The target is a DUF4288 domain-containing protein from Actinomycetota, and the sequence used here may be a single domain of it. Its binding site combines helices, β-strands and connecting loops, with aromatic and other nonpolar side chains lying among polar and charged ones.

Target sequence: MSALSASVYRVTVRGRFRNLTEQAQRYLAGAQAEHDIFRSAYTEEGTFTYDERIQFFNLRYEVRAVDAAAAEATGQSEAELFLRTMGFGYDRLTVQVVDVSAIWDDVERRR

The binder is a nanobody (VHH) with this starting sequence: QLQLVESGGGLVQPGGSLRLSCEASGFTFSKAVLGWYRQAPGKQRELVAFIPLFGIPIYADSVKGRFTISRDNAKNTVYLQMNSLRPEDTAIYYCAAIFLEGGHIYRYWGKGTPVTVSS

Modelled complex:
């Protein structure tokens, strides 16, 4: 794969909140309406959503990388940085990567 | 428009001290995570210190015990007190801000302030 031919990946990082401070819980509860299904887009800087019970979260990134392993590493690093800098305690992270360069062939659906 | 302006860099002898400042404008300061990265010539940018939105400050192992991060919300300013400076602390120091709005994560960096530690 050439250095000029980066693929586009959707990276989803999922985890469970753990040991949230009372301040963090109040912040997340107060911001909950902003984290509905319409806020689950993939962006370069990321989007952050969580469930109504504030137990599980998703971080979603659009990553340009030479391969899926690079995209995974980037998404994991960005997610860990975000969670640590916000001060959101979490359990282990699960990372899923989808190559959307191949999937964006939505033009196949135009007749 | 968000801006981050660093100051306080310069030339200092080993064992000396410097205090970096970063003044923020164009966003709600109390909602932002603020901190410092640095980049030495030929090296990757690395985390130096951050004040999480919730929790206590985080430091890179290489600066722990020598550097102290603090913030002054009234002045919209974050500081990095750097003591016992070593030649390996030579780098461009960047202020960074991270915040969350509408489910979107935003990240900004300043232009950087150079720090040179040499005899």
């Amino acid at each position: 794969m050439s250095a000029l031919s980066a693929s586009v990946y959707r990276v989803t990082v999922r985890g469970r909140f753990r040991n949230l401070t009372e301040q963090a819980q109040r912040y997340l509860a107060g911001a909950q309406a902003e984290h509905d299904i319409f806020r689950s887009a993939y962006t370069e800087e990321g989007t952050f959503t969580y469930d109504e019970r504030i137990q599980f979260f998703n971080l979603r990134y659009e990553v340009r990388a030479v391969d899926a392993a690079a995209a995974e590493a980037t998404g994991q690093s960005e997610a860990e940085l975000f969670l640590r800098t916000m001060g959101f305690g979490y359990d282990r992270l699960t990372v899923q990567v989808v190559d959307v360069s191949a999937i964006w062939d939505d033009v196949e659906r135009r007749r | 428009q968000l801006q981050l302006v660093e100051s306080g860099g310069g030339l200092v002898q080993p064992g000396g001290s410097l205090r970096l400042s970063c003044e923020a404008s164009g966003f709600t300061f109390s909602k932002a995570v603020l901190g410092w990265y640095r980049q030495a010539p030929g090296k990757q940018r690395e985390l130096v210190a951050f004040i999480p939105l919730f929790g206590i400050p985080i430091y890179a192992d290489s600066v722990k015990g020598r550097f102290t991060i603090s913030r002054d919300n009234a002045k919209n300013t974050v500081y990095l007190q750097m003591n016992s400076l070593r030649p390996e602390d030579t780098a461009i120091y960047y202020c960074a801000a991270i915040f969350l709005e509408g489910g979107h994560i935003y990240r900004y960096w300043g232009k950087g302030t150079p720090v040179t530690v040499s005899s």

All structures and binding effects described here are computed, not measured. Residues are numbered sequentially along each chain, not by an antibody scheme.

At the start, the binder's CDR1 and CDR2 loops meet the target around Thr85 and Met86, with CDR2 also reaching Tyr27. CDR3 forms backbone hydrogen bonds with the target's Gly46 and Phe48 and covers its Phe82. Each variant is built on, and compared with, the best design so far, called the template.

Gly103→Pro, in CDR3, scores above the starting design. Proline keeps glycine's backbone hydrogen bond with the target's Phe48 and also rests against the target's Arg39, while binder Val33 loses touch with target Met86. The gain plausibly comes from having a side chain that can meet the arginine. This variant becomes the template.

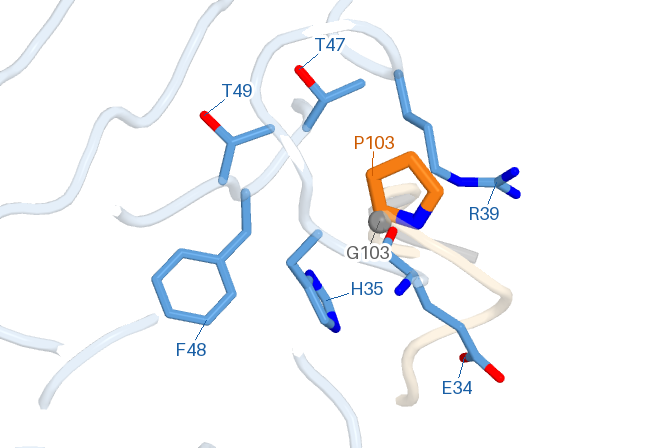
Gly103→Pro, with the old residue in gray, the new one in orange, and target residues including Arg39 and Phe48 in blue. Here and below, any dashes link polar atoms that lie close in one sampled model; the description keeps to bonds found in a majority of the models.

Leu53→Gln, in CDR2, scores level with the template and is not kept. Glutamine preserves the backbone hydrogen bond with the target's Thr85 and the contact with its Met86, but gives up leucine's contact with Tyr27. That nonpolar contact appears dispensable.

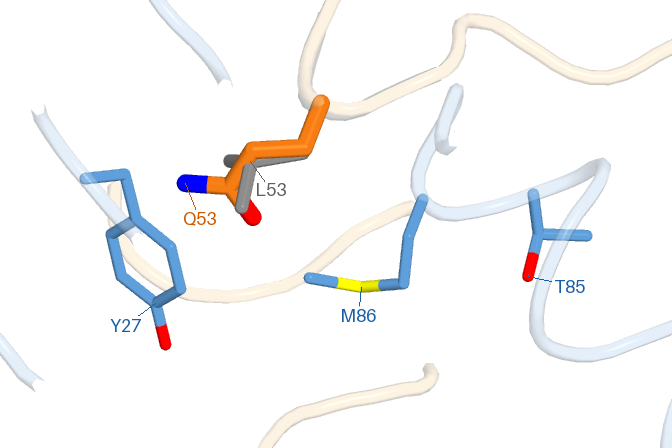
Leu53→Gln beside the target's Tyr27, Thr85 and Met86.

Glu101→Arg, in CDR3, is expected neither to help nor to hurt. Neither side chain makes lasting contact with the target, which probably explains why even a charge reversal goes unnoticed. Glutamate stays.

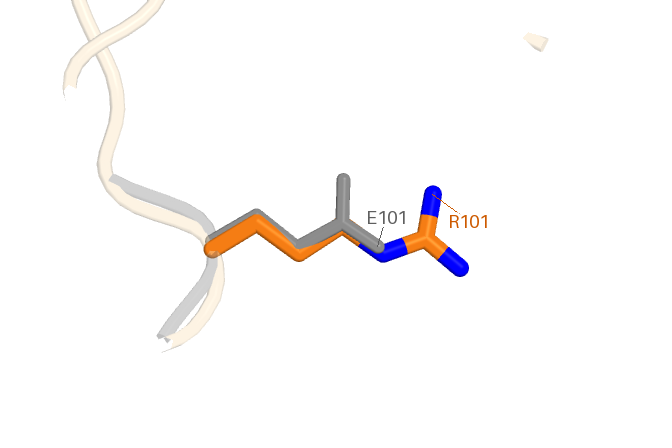
Glu101→Arg, with no target residue near enough to be drawn.

The calculation is indifferent to Gly102→Tyr, also in CDR3. Glycine only grazes the target, whereas tyrosine lies against its Ala31, Gln32, His35, Thr49 and Tyr50 and hydrogen-bonds to Gln32. Other contacts shift too, with binder Leu53 losing its backbone bond to target Thr85. Gains and losses may cancel, and the template keeps glycine.

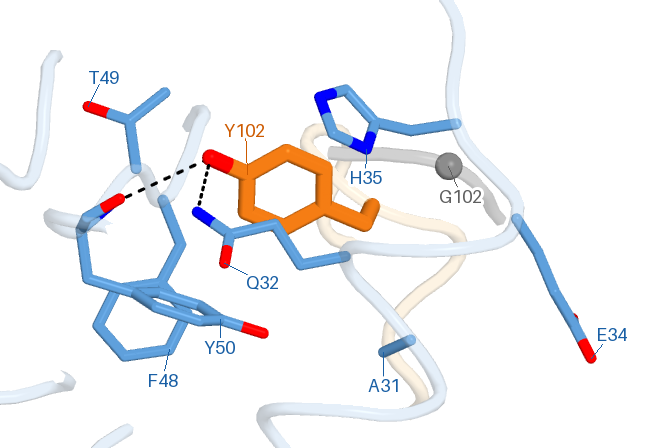
Gly102→Tyr among the target's Ala31, Gln32, His35, Thr49 and Tyr50.

Arg107→Lys, near the end of CDR3, makes no appreciable predicted difference. Both residues form a salt bridge with the target's Glu78 and a hydrogen bond from their backbone to its Glu45. Either positive side chain seems to serve, and arginine remains.

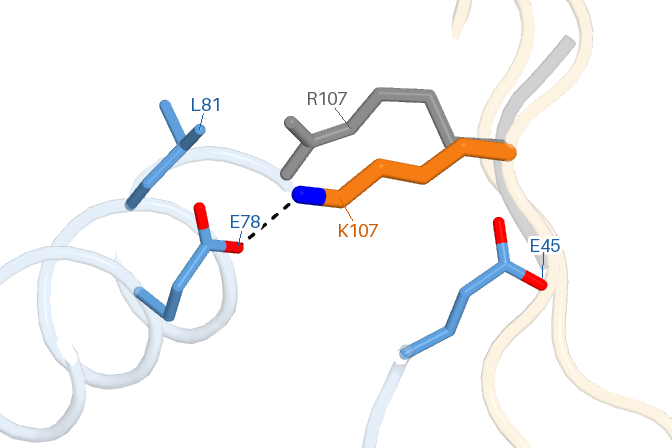
Arg107→Lys with the target's Glu45, Glu78 and Leu81.

Leu100→Trp, in CDR3, scores about the same as the template. Leucine sits among the target's Tyr27, His35, Phe82 and Met86. Tryptophan retains Tyr27 and Phe82, exchanges the others for Ala31, Phe48 and Tyr50, and hydrogen-bonds to the Phe48 backbone. This largely aromatic patch apparently accepts a big ring without rewarding it, so leucine stays.

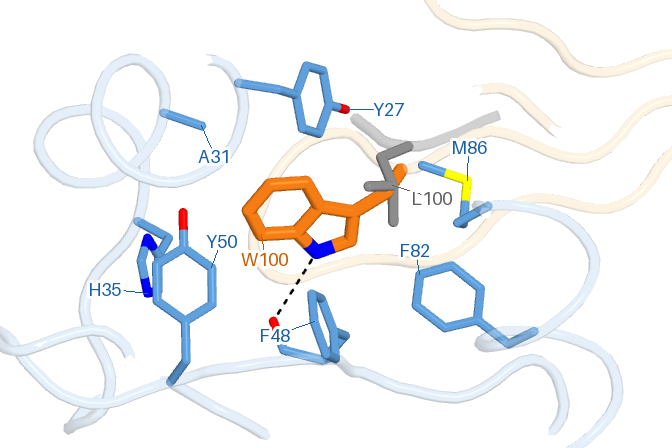
Leu100→Trp amid the target's Tyr27, Ala31, Phe48, Tyr50 and Phe82.

Val33→Ala, in CDR1, is favored by the calculation. Valine presses on the target's Thr85, while alanine only brushes Thr85 and Met86. Binder Leu53 switches its backbone hydrogen bond from Thr85 to Met86, and binder Ile58 takes over from Phe50 against the target's Arg84. A smaller side chain may let CDR2 settle more comfortably on this helix end. Alanine enters the template alongside Pro103.

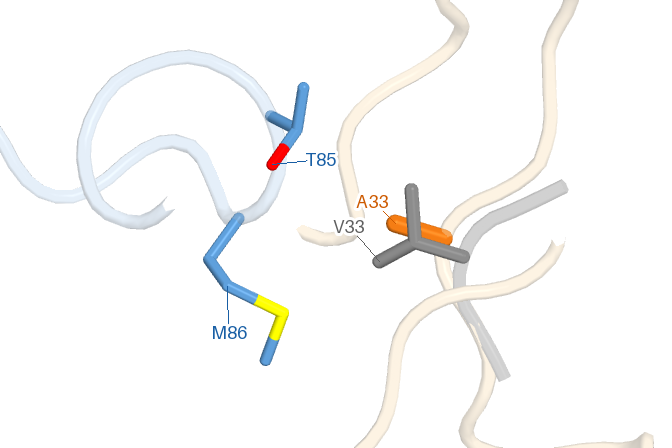
Val33→Ala facing the target's Thr85 and Met86.

Phe54→His, in CDR2, is expected to hurt. Histidine still meets the target's Gln23, Ala24, Tyr27 and Phe88 and keeps the backbone bond with Met86, but no longer reaches Gly87. Binder Leu53 also moves its backbone bond back to Thr85. With so much preserved, a likely cause is that the smaller, more polar ring suits this mostly nonpolar surface less well. Phenylalanine is retained.

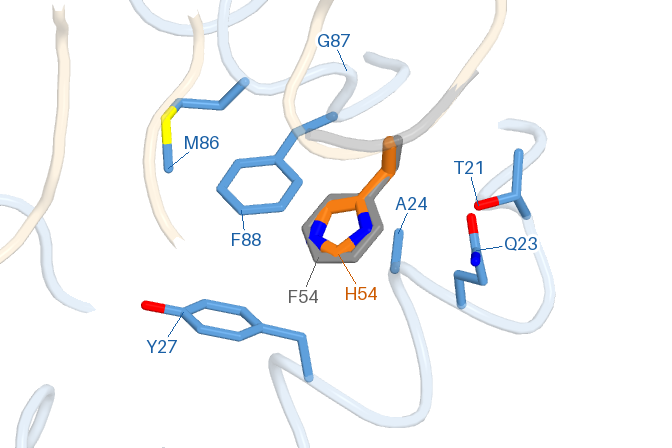
Phe54→His with the target's Gln23, Ala24, Tyr27, Gly87 and Phe88.

Ile105→Met, in CDR3, is neither favored nor disfavored. Methionine keeps the backbone bond with the target's Gly46 and the contact with Phe82, and extends to its Thr47, Phe48, Leu59 and Tyr61. Binder Arg107 meanwhile loses its bond to target Glu45. That loss, or the cost of ordering a flexible side chain, may offset the longer reach. The template is unchanged.

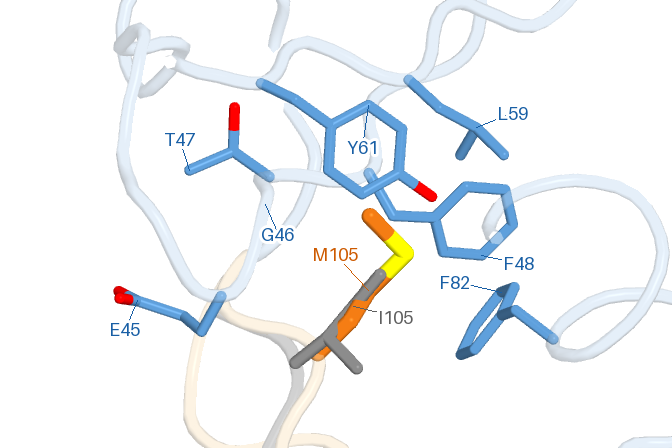
Ile105→Met near the target's Gly46, Phe48, Leu59, Tyr61 and Phe82.

Arg107→Lys, now on the template carrying Ala33, again scores level. The salt bridge to the target's Glu78 and the backbone bond to its Glu45 persist, supporting the view that the two residues are interchangeable here. Arginine stays.

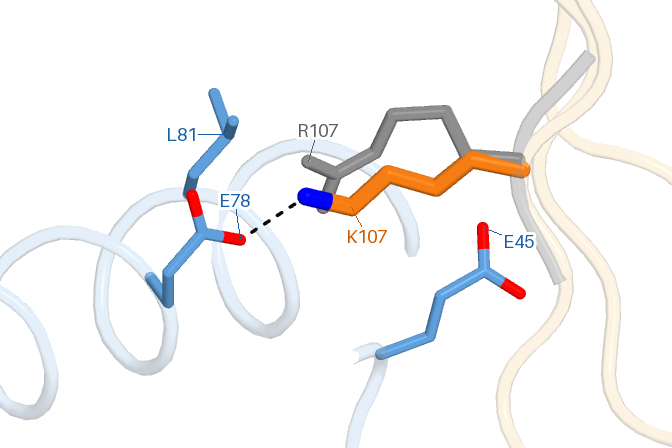
Arg107→Lys alongside the target's Glu45, Glu78 and Leu81.

Phe54→Thr/Pro103→Ile/Arg107→Trp, spanning CDR2 and CDR3, scores below the template. Threonine hydrogen-bonds with the target's Thr21 and Met86 but loses the ring's contacts with Gly87 and Phe88. Isoleucine keeps the backbone bond with target Phe48 while leaving Arg39 for Thr47 and Thr49. Tryptophan leans on target Leu81 but cannot form the salt bridge with Glu78. Any of these losses could contribute, and this variant cannot separate them. None of the replacements is carried forward.

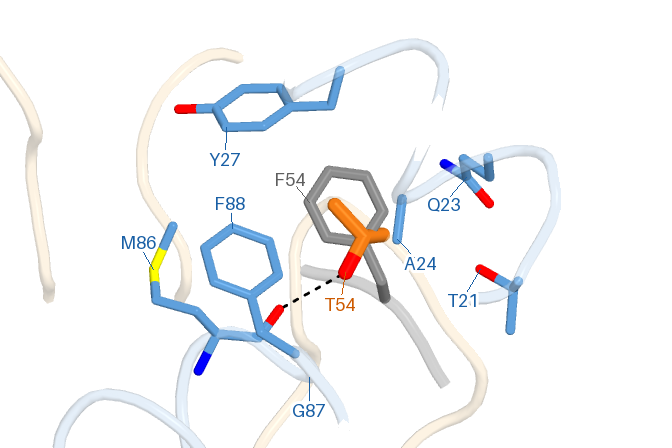
Phe54→Thr beside the target's Thr21, Gln23, Ala24, Tyr27 and Met86.

Ala33→Gly/Phe50→Lys/Ile51→Asp, spanning CDR1 and CDR2, is expected to help. Lysine lies against the target's Thr85, as phenylalanine does, and adds a hydrogen bond to it. Binder positions 33 and 51 make only glancing contact before and after. Binder Leu53 now bonds to the backbones of both Thr85 and Met86, and Ile98 gains the target's Leu81 and Phe82, although Ile58 leaves its Arg84. Lysine's hydrocarbon stem and polar tip plausibly suit threonine's mixed character, but the credit belongs to the replacements as a group. All three join the template.

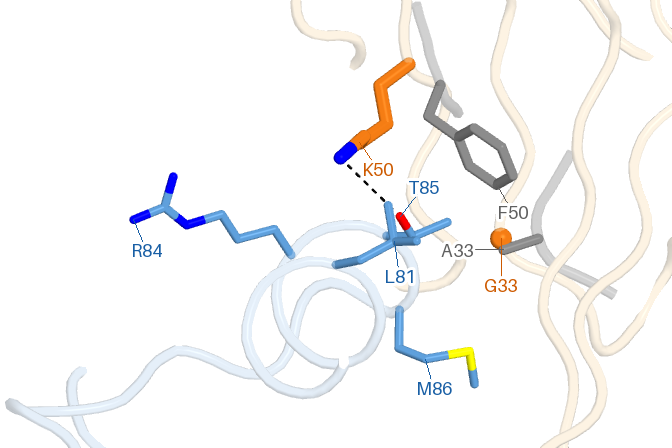
Phe50→Lys and Ala33→Gly with the target's Leu81, Arg84, Thr85 and Met86.

His104→Ile, in CDR3, leaves the prediction essentially where it is. The side chain trades the target's Thr47 for its Glu45, and binder Arg107 slips off target Leu81. Neither arrangement seems preferable, and histidine remains.

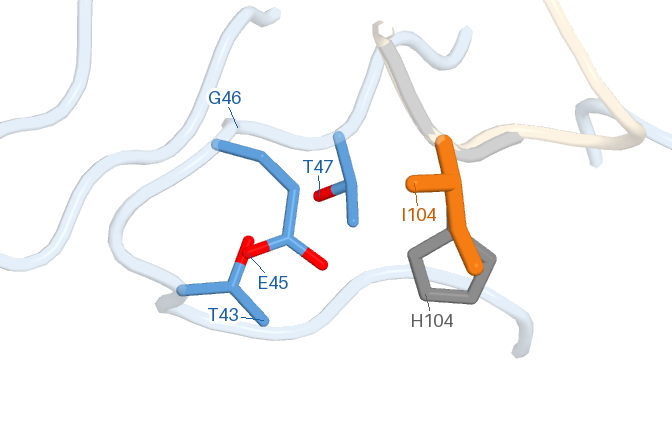
His104→Ile near the target's Thr43, Glu45, Gly46 and Thr47.

Leu100→Tyr scores on a par with the template. Tyrosine keeps leucine's contacts with the target's Tyr27, Phe48 and Phe82 and adds hydrogen bonds with Tyr27, His35 and the Phe48 backbone. It loses target Met86, as does the backbone bond from binder Leu53. Polar groups must shed water to bond at an interface, which may be why the new bonds bring no net gain. Leucine is kept.

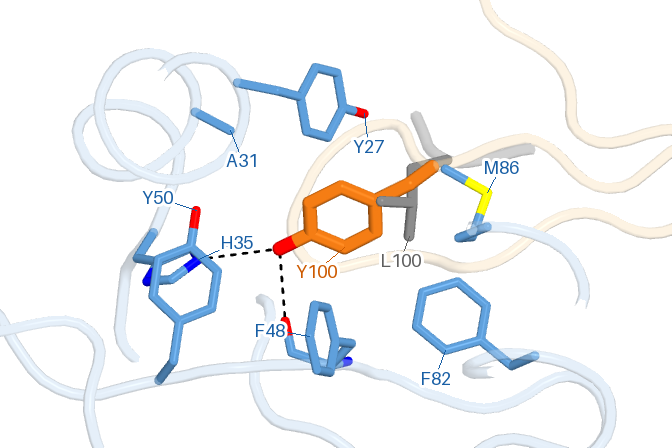
Leu100→Tyr among the target's Tyr27, His35, Phe48, Phe82 and Met86.

For Pro103→Tyr, the calculation shows no preference. Tyrosine holds the backbone bond with the target's Phe48 and the contact with Arg39, and adds its His35, Ala41 and Thr47. The tie suggests that reaching Arg39 may matter more than proline's rigidity. Proline stays in the template.

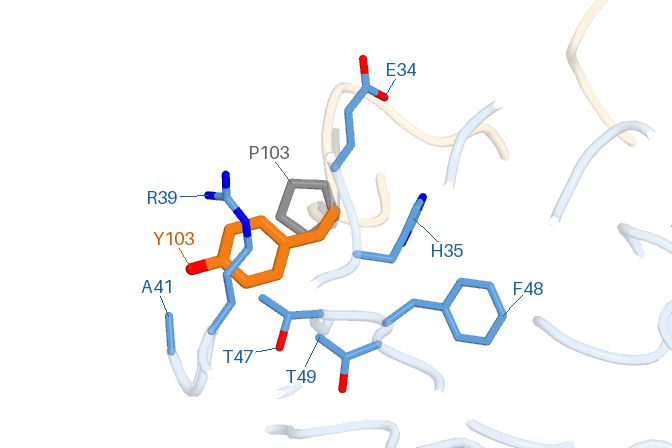
Pro103→Tyr beside the target's His35, Arg39, Ala41, Thr47 and Phe48.

Ile105→Pro is expected to have little effect. Lacking an amide hydrogen, proline loses the backbone bond with the target's Gly46, and it trades contact with Phe48 for Glu45 while still touching Gly46 and Phe82. Binder His104 forms its own hydrogen bond to the Gly46 backbone, which may compensate. The replacement is not adopted.

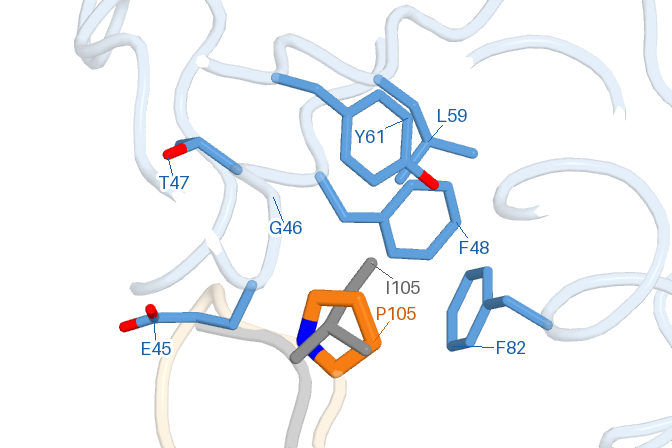
Ile105→Pro with the target's Glu45, Gly46, Phe48 and Phe82.

Leu100→Ile comes out even with the template. Both isomers touch the target's Tyr27, His35, Phe48, Phe82 and Met86, so the position of the branch seems unimportant. Leucine remains.

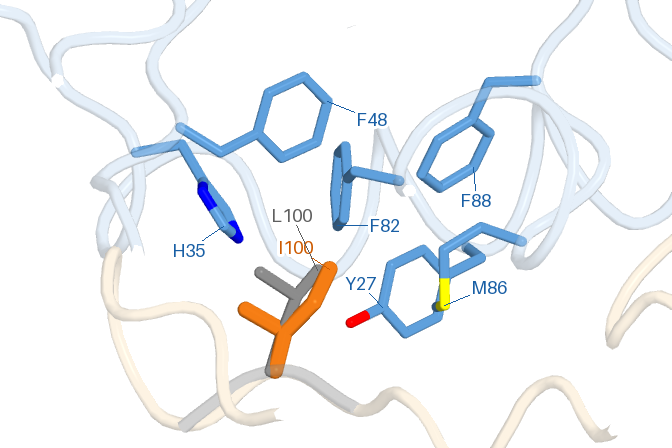
Leu100→Ile amid the target's Tyr27, His35, Phe48, Phe82 and Met86.

Gly102→His scores neither above nor below the template. Where glycine skims the target's Glu34 and His35, histidine rests on both, reaches its Tyr27 and Ala31, and hydrogen-bonds to His35. The contacts do not explain why this brings no advantage. Glycine stays.

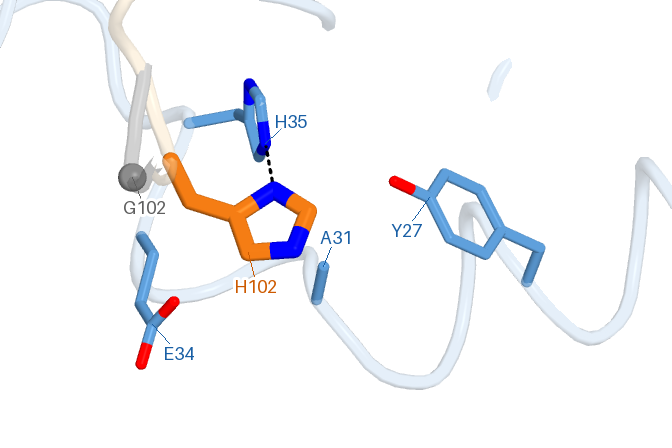
Gly102→His next to the target's Tyr27, Ala31, Glu34 and His35.

The best design overall is the template carrying Val33→Gly/Phe50→Lys/Ile51→Asp/Gly103→Pro relative to the start. It scores far above the starting design, and its interface is predicted with confidence.

Final sequence: QLQLVESGGGLVQPGGSLRLSCEASGFTFSKAGLGWYRQAPGKQRELVAKDPLFGIPIYADSVKGRFTISRDNAKNTVYLQMNSLRPEDTAIYYCAAIFLEGPHIYRYWGKGTPVTVSS

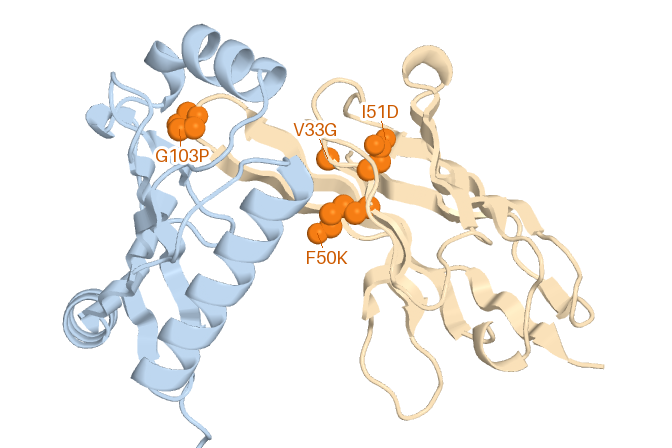
The whole final complex, with the target in pale blue, the binder in pale orange, and side chains that differ from the start as orange spheres.

Against this target, the predictions favor a binder that holds the helix end at Thr85 and Met86 with CDR2, and the stretch from Gly46 to Phe48 with CDR3, using backbone hydrogen bonds in both places. On the CDR2 side, they favor a nonpolar aromatic ring at binder position 54 and a small residue at CDR1 position 33. Lys50, bonded to the target's Thr85, is favored in the company of Gly33 and Asp51.

In CDR3, the binder's Ile98, Leu100 and Ile105 form the modelled nonpolar contact around the target's Phe82, with position 100 accepting aliphatic and aromatic side chains alike. Position 103 does best with a residue that reaches the target's Arg39, such as proline or tyrosine, and either arginine or lysine at 107 pairs with its Glu78.

The predictions argue against histidine at binder position 54, valine at 33 and glycine at 103, and against giving up the Phe54 ring, the Arg39 contact and the salt bridge together. Extra bulk or hydrogen bonds at 100 and 102, or a longer reach at 105, add contacts without improving predicted binding.